# Fitting a nanobody to a DUF4440 protein from Leifsonia xyli

A surface that mixes charged and oily side chains poses a chemical problem: a binder must cover the nonpolar patches while replacing the hydrogen bonds that polar groups make with water. This site on a DUF4440 domain-containing protein from Leifsonia xyli offers such a mixture, spread over helices, strands and loops.

Target sequence: MTDLAALHPAWAERFNAGDLDGMLRLYEHGAVFLPEPGRPVAGSGLRGALQEFIDLGVPVRVTVRHTARVGEIGLIVADWRLDGTRADGESVSMAGSASDVARLHPGHGWRFVIDNAFGTA

Starting nanobody: QVQLQESGGGLVEAGGSLRLSCLGSGLTSNVHQIGWFRQAPGKEREFVASILSFSPFTNYADSVKGRFTISRDNAKNTVYLQMSSLKPEDTAVYYCAGAKNKKYRVWGQGTQVTVSS

Here is the predicted structure of the unmutated complex.
Amino acid sequence: MTDLAALHPAWAERFNAGDLDGMLRLYEHGAVFLPEPGRPVAGSGLRGALQEFIDLGVPVRVTVRHTARVGEIGLIVADWRLDGTRADGESVSMAGSASDVARLHPGHGWRFVIDNAFGTA
Amino acid sequence: QVQLQESGGGLVEAGGSLRLSCLGSGLTSNVHQIGWFRQAPGKEREFVASILSFSPFTNYADSVKGRFTISRDNAKNTVYLQMSSLKPEDTAVYYCAGAKNKKYRVWGQGTQVTVSS
């Protein structure tokens, strides 16, 4: 992504489309995702956690609250919410505030390094 | 082959507590989420609570929020439903179920919970 603030909207679009491979391209190699505070996952664990959220079958909304940048390092604070009813009738309502770190890659744009979905918790 | 076995049901007085267990065997990465459902006599089966596999995210039916807590012990392949402040209306057969491909596809045999007044 060429704009730091565009990472989360792209993530949300790809999540809502069920496009796991497209979502993974928003992460640099070796990036971590925190599906709960203090428990980072990477590689197959990151892939599995993202797929589990996609399989809830409900849409995400993300609003970027703040960004900050020093050179090739970016910080994004964003609010996210999962709301909907699954095919089995289960109502899902989840929300959080992410505190994420991204890196600018010349020729490739911004990518997540740390996807800290519960960073403000 | 994935199998789920409920335990911990029984008779309890109103206001009391009970912990249900859901033991999984043959679990694979294809079973992402465990849910608890219940069915009272003459009623349709209803959702109670669920928990994710890779995350402690939980979800609850409005009727049990604040009274029931779902948790997971991955070392024991077990999901728990802690029920507190029980009411006669909570009387039902409780089923655990495993989600695969956006649907609950694996079901246990059920455990009876009876709340007396």

The structures and binding changes described here are all computed, not measured. Numbering is sequential along each chain and follows no antibody scheme. Every mutation is made in the nanobody, and each round is compared with the baseline, the best design so far.

## Round 1: Phe57Trp

Phe57Trp greatly improves predicted binding. In CDR2, the phenyl ring lies against target Met94 and Phe118; the indole keeps Met94 and exchanges Phe118 for Leu56 and Val92. Binder Ser55 also gains contacts with target Glu52 and Phe53. The larger ring plausibly covers this nonpolar patch better, and Trp57 enters the baseline.

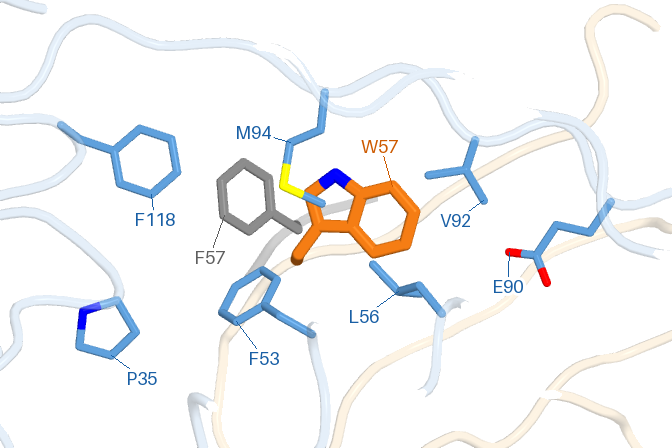
Phe57Trp near target Leu56, Val92, Met94 and Phe118, with the old side chain gray, the new one orange and target residues blue. The close-ups each come from a single predicted structure, whose polar contacts are dashed; the discussion ignores those that don't recur across predictions.

## Round 2: Leu52Glu

After Leu52Glu, the binder is predicted to bind far more loosely. The CDR2 leucine rests on target Glu52 and Phe53, whereas the variant has no reliable placement. A carboxylate would be poorly suited to sitting between another acid and an aromatic ring. Leucine stays.

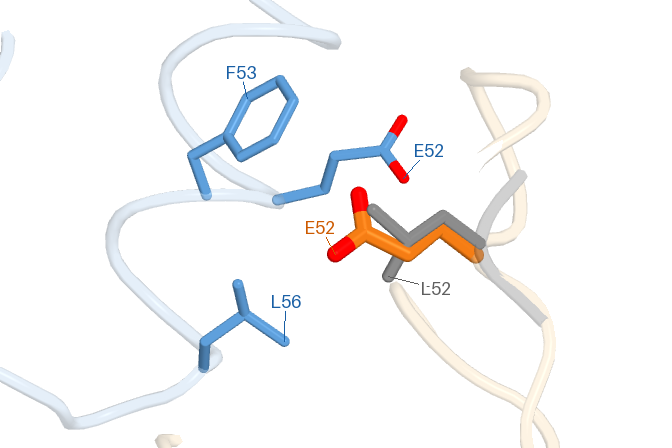
Leu52Glu laid onto the earlier pose, beside target Glu52, Phe53 and Leu56.

## Round 3: His32Gly and Lys102Arg

Together, His32Gly and Lys102Arg strengthen predicted binding to the target. In CDR1, histidine touches target Gln51 and Glu52, while glycine only grazes Glu52. In CDR3, lysine lies along target Asp55 and Gly57; arginine keeps these neighbors and adds hydrogen bonds to the backbone of Phe15 and Asn16. Guanidinium suits backbone carbonyls, but neither mutation can be credited alone. Both carry forward.

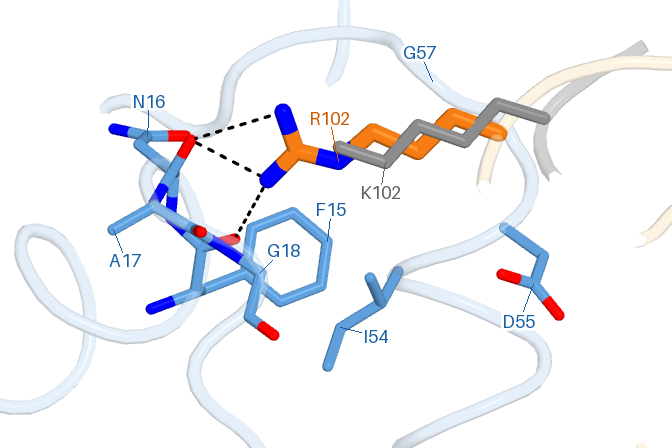
Lys102Arg near target Phe15, Asn16, Asp55 and Gly57.

## Round 4: Leu52Ile and Tyr104Asp

Leu52Ile with Tyr104Asp is flagged as probably far looser than the baseline in the prediction. Isoleucine only brushes target Glu52, where leucine makes firm contact. In CDR3, tyrosine hydrogen-bonds to target Arg86 and Glu90 and lies against Asp88; the short aspartate scarcely reaches Arg86. Either loss could be responsible, and the pair is dropped.

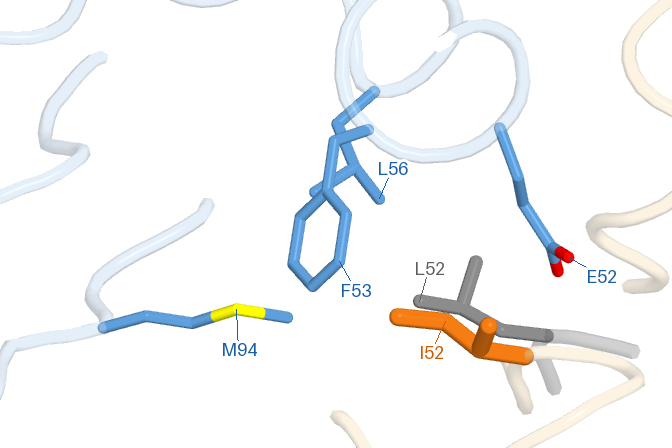
Leu52Ile beside target Glu52, Phe53, Leu56 and Met94.

## Round 5: Tyr104Phe

Tyr104Phe sharply weakens predicted binding. The ring still sits against target Arg86 and Asp88, but the hydrogen bonds to Arg86 and Glu90 disappear with the hydroxyl. Together with the aspartate variant, this suggests a need for a polar tip held at a ring's length. Tyrosine remains.

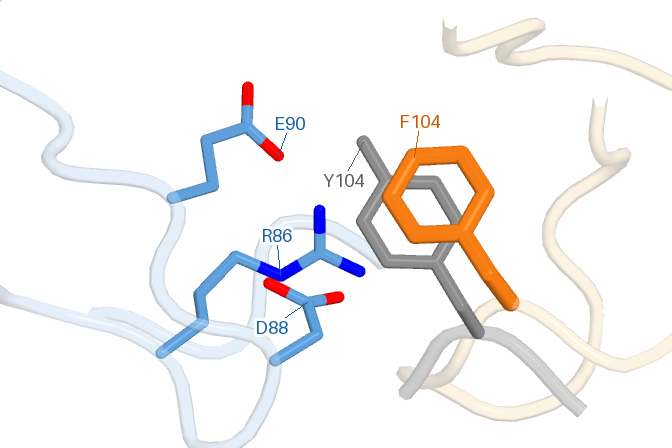
Tyr104Phe among target Arg86, Asp88 and Glu90.

## Round 6: Ser50Ala

With Ser50Ala, the binder is expected to bind much more loosely. The CDR2 serine hydrogen-bonds to target Glu90, while alanine makes no lasting contact. Removing the hydroxyl probably leaves a partly covered carboxylate short of a partner. Serine is kept.

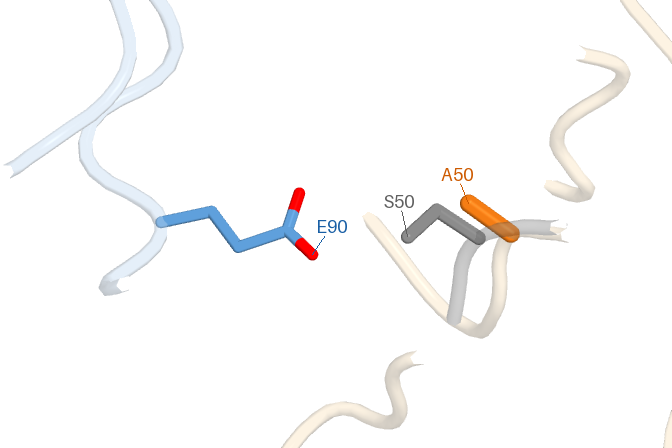
Ser50Ala next to target Glu90.

## Round 7: Asn30Ser and Trp57Ser

Asn30Ser plus Trp57Ser greatly weakens modelled binding to the target, and no dependable complex emerges. In the baseline, Asn30 of CDR1 has no persistent target contact, whereas Trp57 covers target Val92 and Met94. The missing ring is the likelier cause, though this round cannot separate the mutations. Neither is retained.

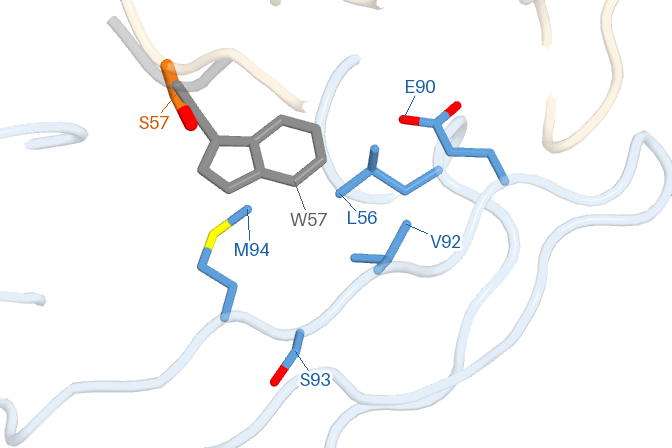
Trp57Ser laid onto the earlier pose, near target Leu56, Val92 and Met94.

## Round 8: Asn59Gln

Asn59Gln comes out as probably much looser than the baseline in the prediction. The CDR2 asparagine hydrogen-bonds to target Glu90 and the backbone of Ser91; the glutamine variant cannot be placed with confidence. An extra methylene may push the same amide out of register with those partners. Asparagine stays.

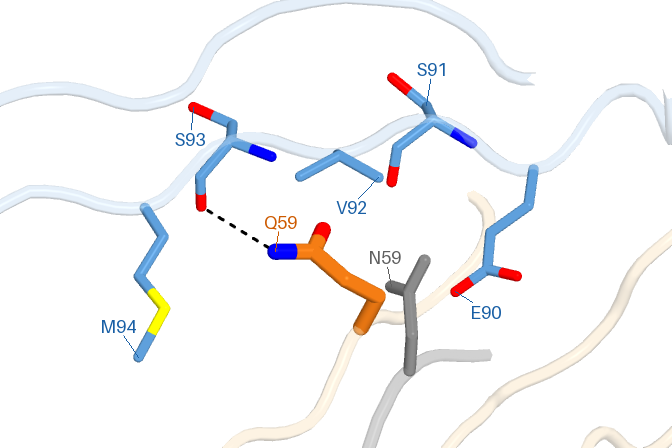
Asn59Gln beside target Glu90, Ser91 and Val92.

## Round 9: Gln33Leu

Gln33Leu improves predicted binding. In CDR1, glutamine hydrogen-bonds to target Arg86 and the backbone of Glu52. Leucine gives these up to rest on target Leu56, which binder Leu52 now also reaches. Binder Tyr104 loses its bond to Arg86 but keeps the one to Glu90. A fuller nonpolar cluster apparently outweighs the lost polar contacts, and Leu33 joins the baseline.

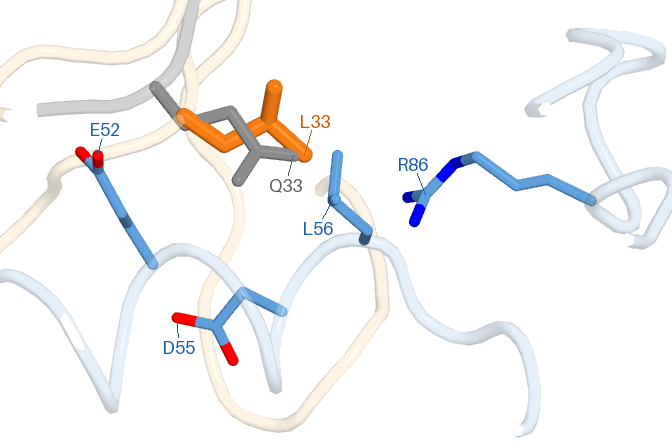
Gln33Leu near target Glu52, Asp55, Leu56 and Arg86.

## Round 10: Pro56Ala

After Pro56Ala, the binder is predicted to bind about as before. The CDR2 proline leans on target Glu36, and alanine hydrogen-bonds to that residue through its backbone. One contact may compensate for the other. With no clear gain, the baseline keeps proline.

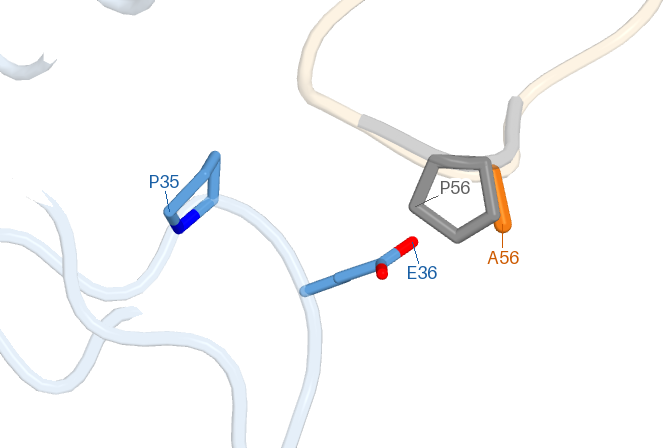
Pro56Ala beside target Pro35 and Glu36.

## Round 11: Gly32Lys

Gly32Lys strongly weakens predicted binding to the target. Lysine presses against target Glu52, which glycine only skims, but forms no salt bridge. Binder Arg102 switches its backbone partner from target Asn16 to Phe15. These contacts do not explain so large a loss; CDR1 may favor glycine's small size or flexibility. Glycine remains.

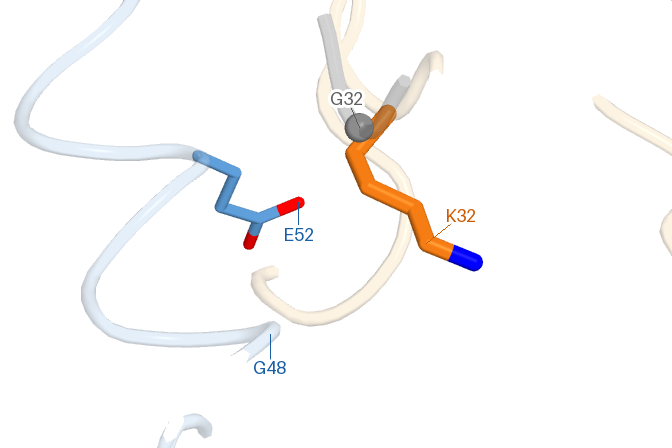
Gly32Lys near target Gly48 and Glu52.

## Round 12: Trp57Ser

Trp57Ser alone is flagged as probably far looser than the baseline in the prediction. Tryptophan covers target Met94, and with serine the complex again has no trustworthy arrangement. Losing the ring is therefore enough without Asn30Ser, and the preference for tryptophan over both phenylalanine and serine suggests that nonpolar area matters here. Trp57 stays.

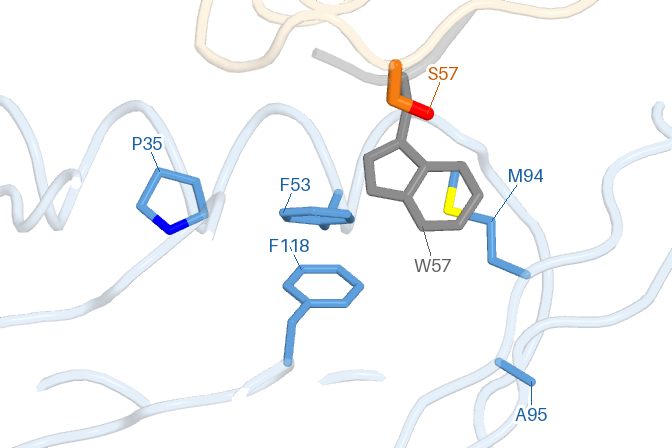
Trp57Ser laid onto the earlier pose, near target Phe53, Met94 and Phe118.

## Round 13: Phe54Leu

Phe54Leu weakens predicted binding. The CDR2 ring spreads over target Pro35 and the helix face formed by Gly45, Gly48, Ala49 and Glu52. Leucine keeps Gly48, Ala49 and Glu52 and gains a backbone hydrogen bond to Arg39, but misses Pro35 and Gly45. The glycines leave a flat surface that a ring probably covers better. Phenylalanine is retained.

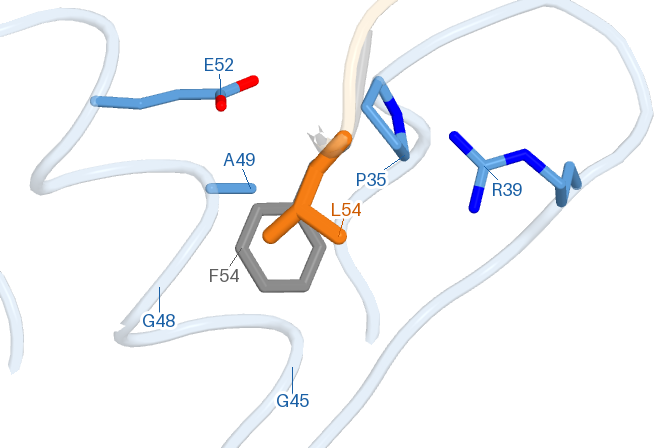
Phe54Leu near target Pro35, Gly45, Gly48, Ala49 and Glu52.

## Round 14: Gly32Asn and Lys100Asn

After Gly32Asn and Lys100Asn, the binder is expected to bind far more loosely, and its placement becomes uncertain. Gly32 and the CDR3 residue Lys100 only graze target Glu52 and Asp55, respectively, so their contacts explain little. Altered loop shape or lost positive charge near those acids could contribute. Neither mutation is kept.

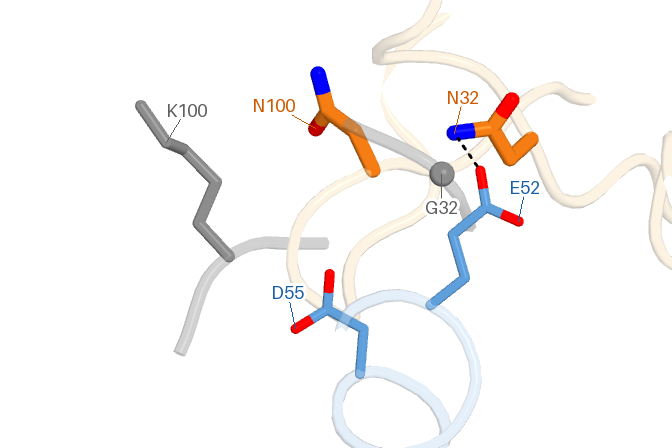
Gly32Asn and Lys100Asn near target Glu52 and Asp55.

## Round 15: Ser50Arg and Leu52Phe

Ser50Arg with Leu52Phe greatly weakens computed binding to the target. Arginine replaces serine's hydrogen bond to target Glu90 with a salt bridge, but brings positive charge close to target Arg86. Phenylalanine keeps leucine's partners, target Glu52, Phe53 and Leu56, while binder Ser55 loses its hold on Glu52 and Phe53. Repulsion, crowding or both may be at work. The pair is discarded.

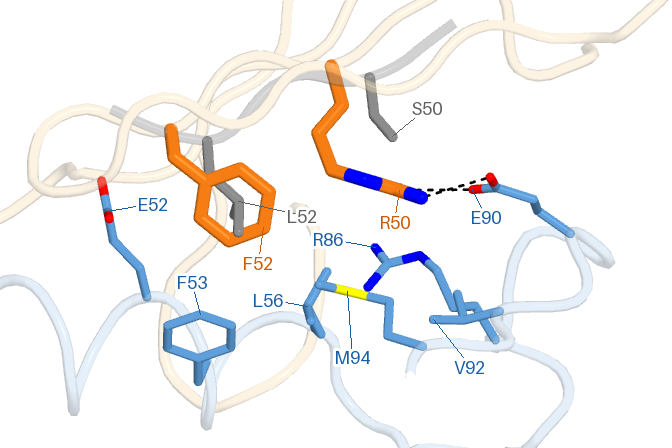
Ser50Arg and Leu52Phe among target Glu52, Phe53, Leu56, Arg86 and Glu90.

## Round 16: Asn59His

Asn59His is predicted to be looser than the baseline. The imidazole lies against target Arg86 and Glu90 without asparagine's hydrogen bonds to Glu90 and Ser91, and binder Ser50 and Tyr104 also lose their bonds to Glu90. As with glutamine, a larger side chain seems to fit this polar network poorly, although the contacts do not explain why the penalty is milder. Asparagine stays.

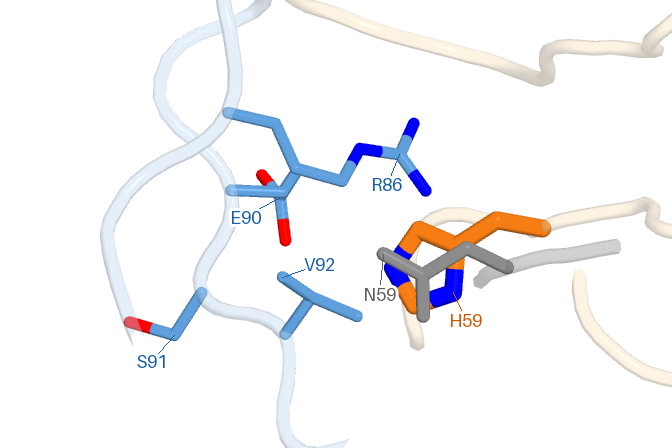
Asn59His near target Arg86, Glu90 and Ser91.

## Round 17: Phe54Lys

Phe54Lys sharply weakens predicted binding. Lysine still touches target Gly48 and Glu52, but loses the ring's contacts with Pro35, Gly45 and Ala49 and makes no salt bridge. The order of phenylalanine, leucine and then lysine is consistent with a surface that rewards broad nonpolar coverage. The baseline is unchanged.

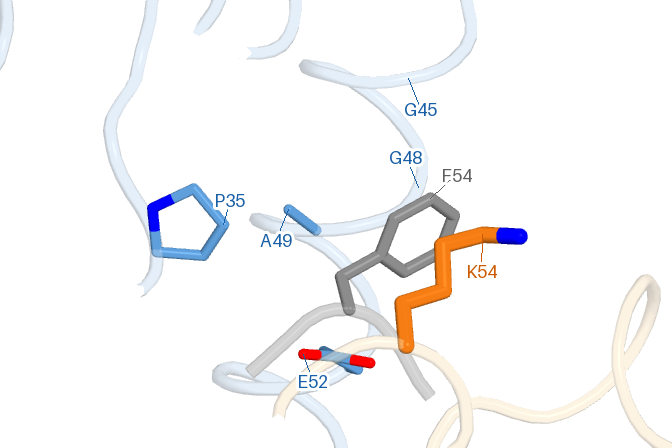
Phe54Lys near target Pro35, Gly45, Gly48, Ala49 and Glu52.

## Round 18: Arg102Phe

With Arg102Phe, the binder is predicted to bind more loosely. Arginine lies along target Ile54, hydrogen-bonds to the backbone of Asn16, and bonds to Asp55 through its own backbone. Phenylalanine touches target Gly18, Ile54 and Gly57 but loses those hydrogen bonds, and packing alone apparently cannot replace them. Arginine remains.

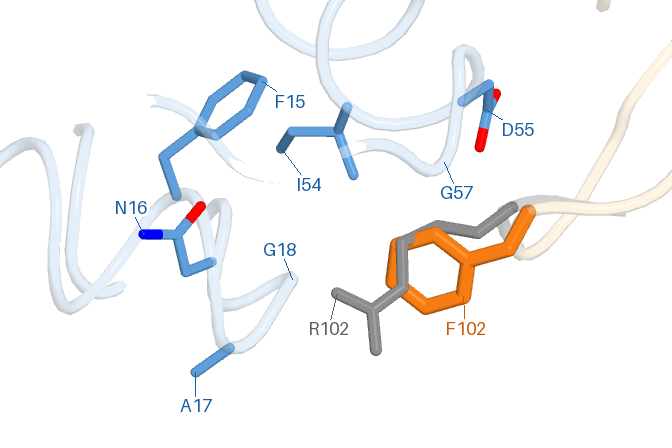
Arg102Phe near target Asn16, Gly18, Ile54, Asp55 and Gly57.

## The resulting design

The best design is the baseline from round 9, carrying His32Gly, Gln33Leu, Phe57Trp and Lys102Arg. Its interface is modelled with confidence, and it is predicted to bind far better than the starting nanobody.

Final nanobody: QVQLQESGGGLVEAGGSLRLSCLGSGLTSNVGLIGWFRQAPGKEREFVASILSFSPWTNYADSVKGRFTISRDNAKNTVYLQMSSLKPEDTAVYYCAGAKNRKYRVWGQGTQVTVSS

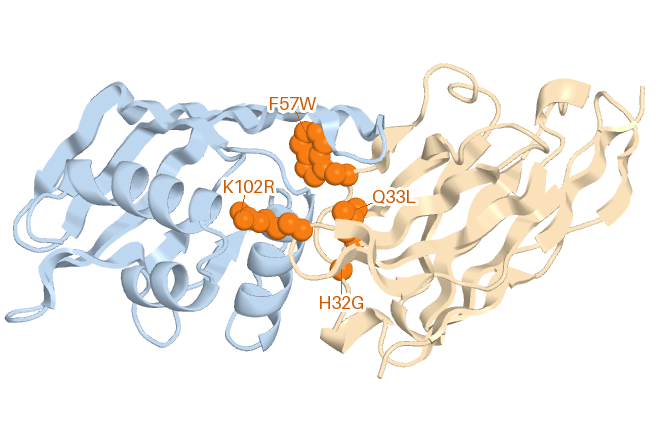
The final complex, with the target pale blue, the binder pale orange and the side chains that differ from the start as orange spheres.

## What this target wants from a binder

The predictions favor an interface carried largely by CDR2, with broad rings on the nonpolar surfaces: binder Trp57 over target Met94, and binder Phe54 over the helix face around Gly48. Binder Leu33 and Leu52 add aliphatic cover for target Leu56.

Around target Glu90, they favor neutral hydrogen-bond donors of the right length: binder Ser50, Asn59 and Tyr104. Binder position 102 does well with arginine reaching the target backbone near Asn16, and position 32 with glycine, though these were gained only as a pair. Binder position 56 accepts proline or alanine.

The changes to avoid in the binder, according to the predictions, are charge at positions 52 or 54, smaller side chains at 54 or 57, removal of the hydroxyl at 50 or 104, a larger residue at 59, lysine at 32 and phenylalanine at 102.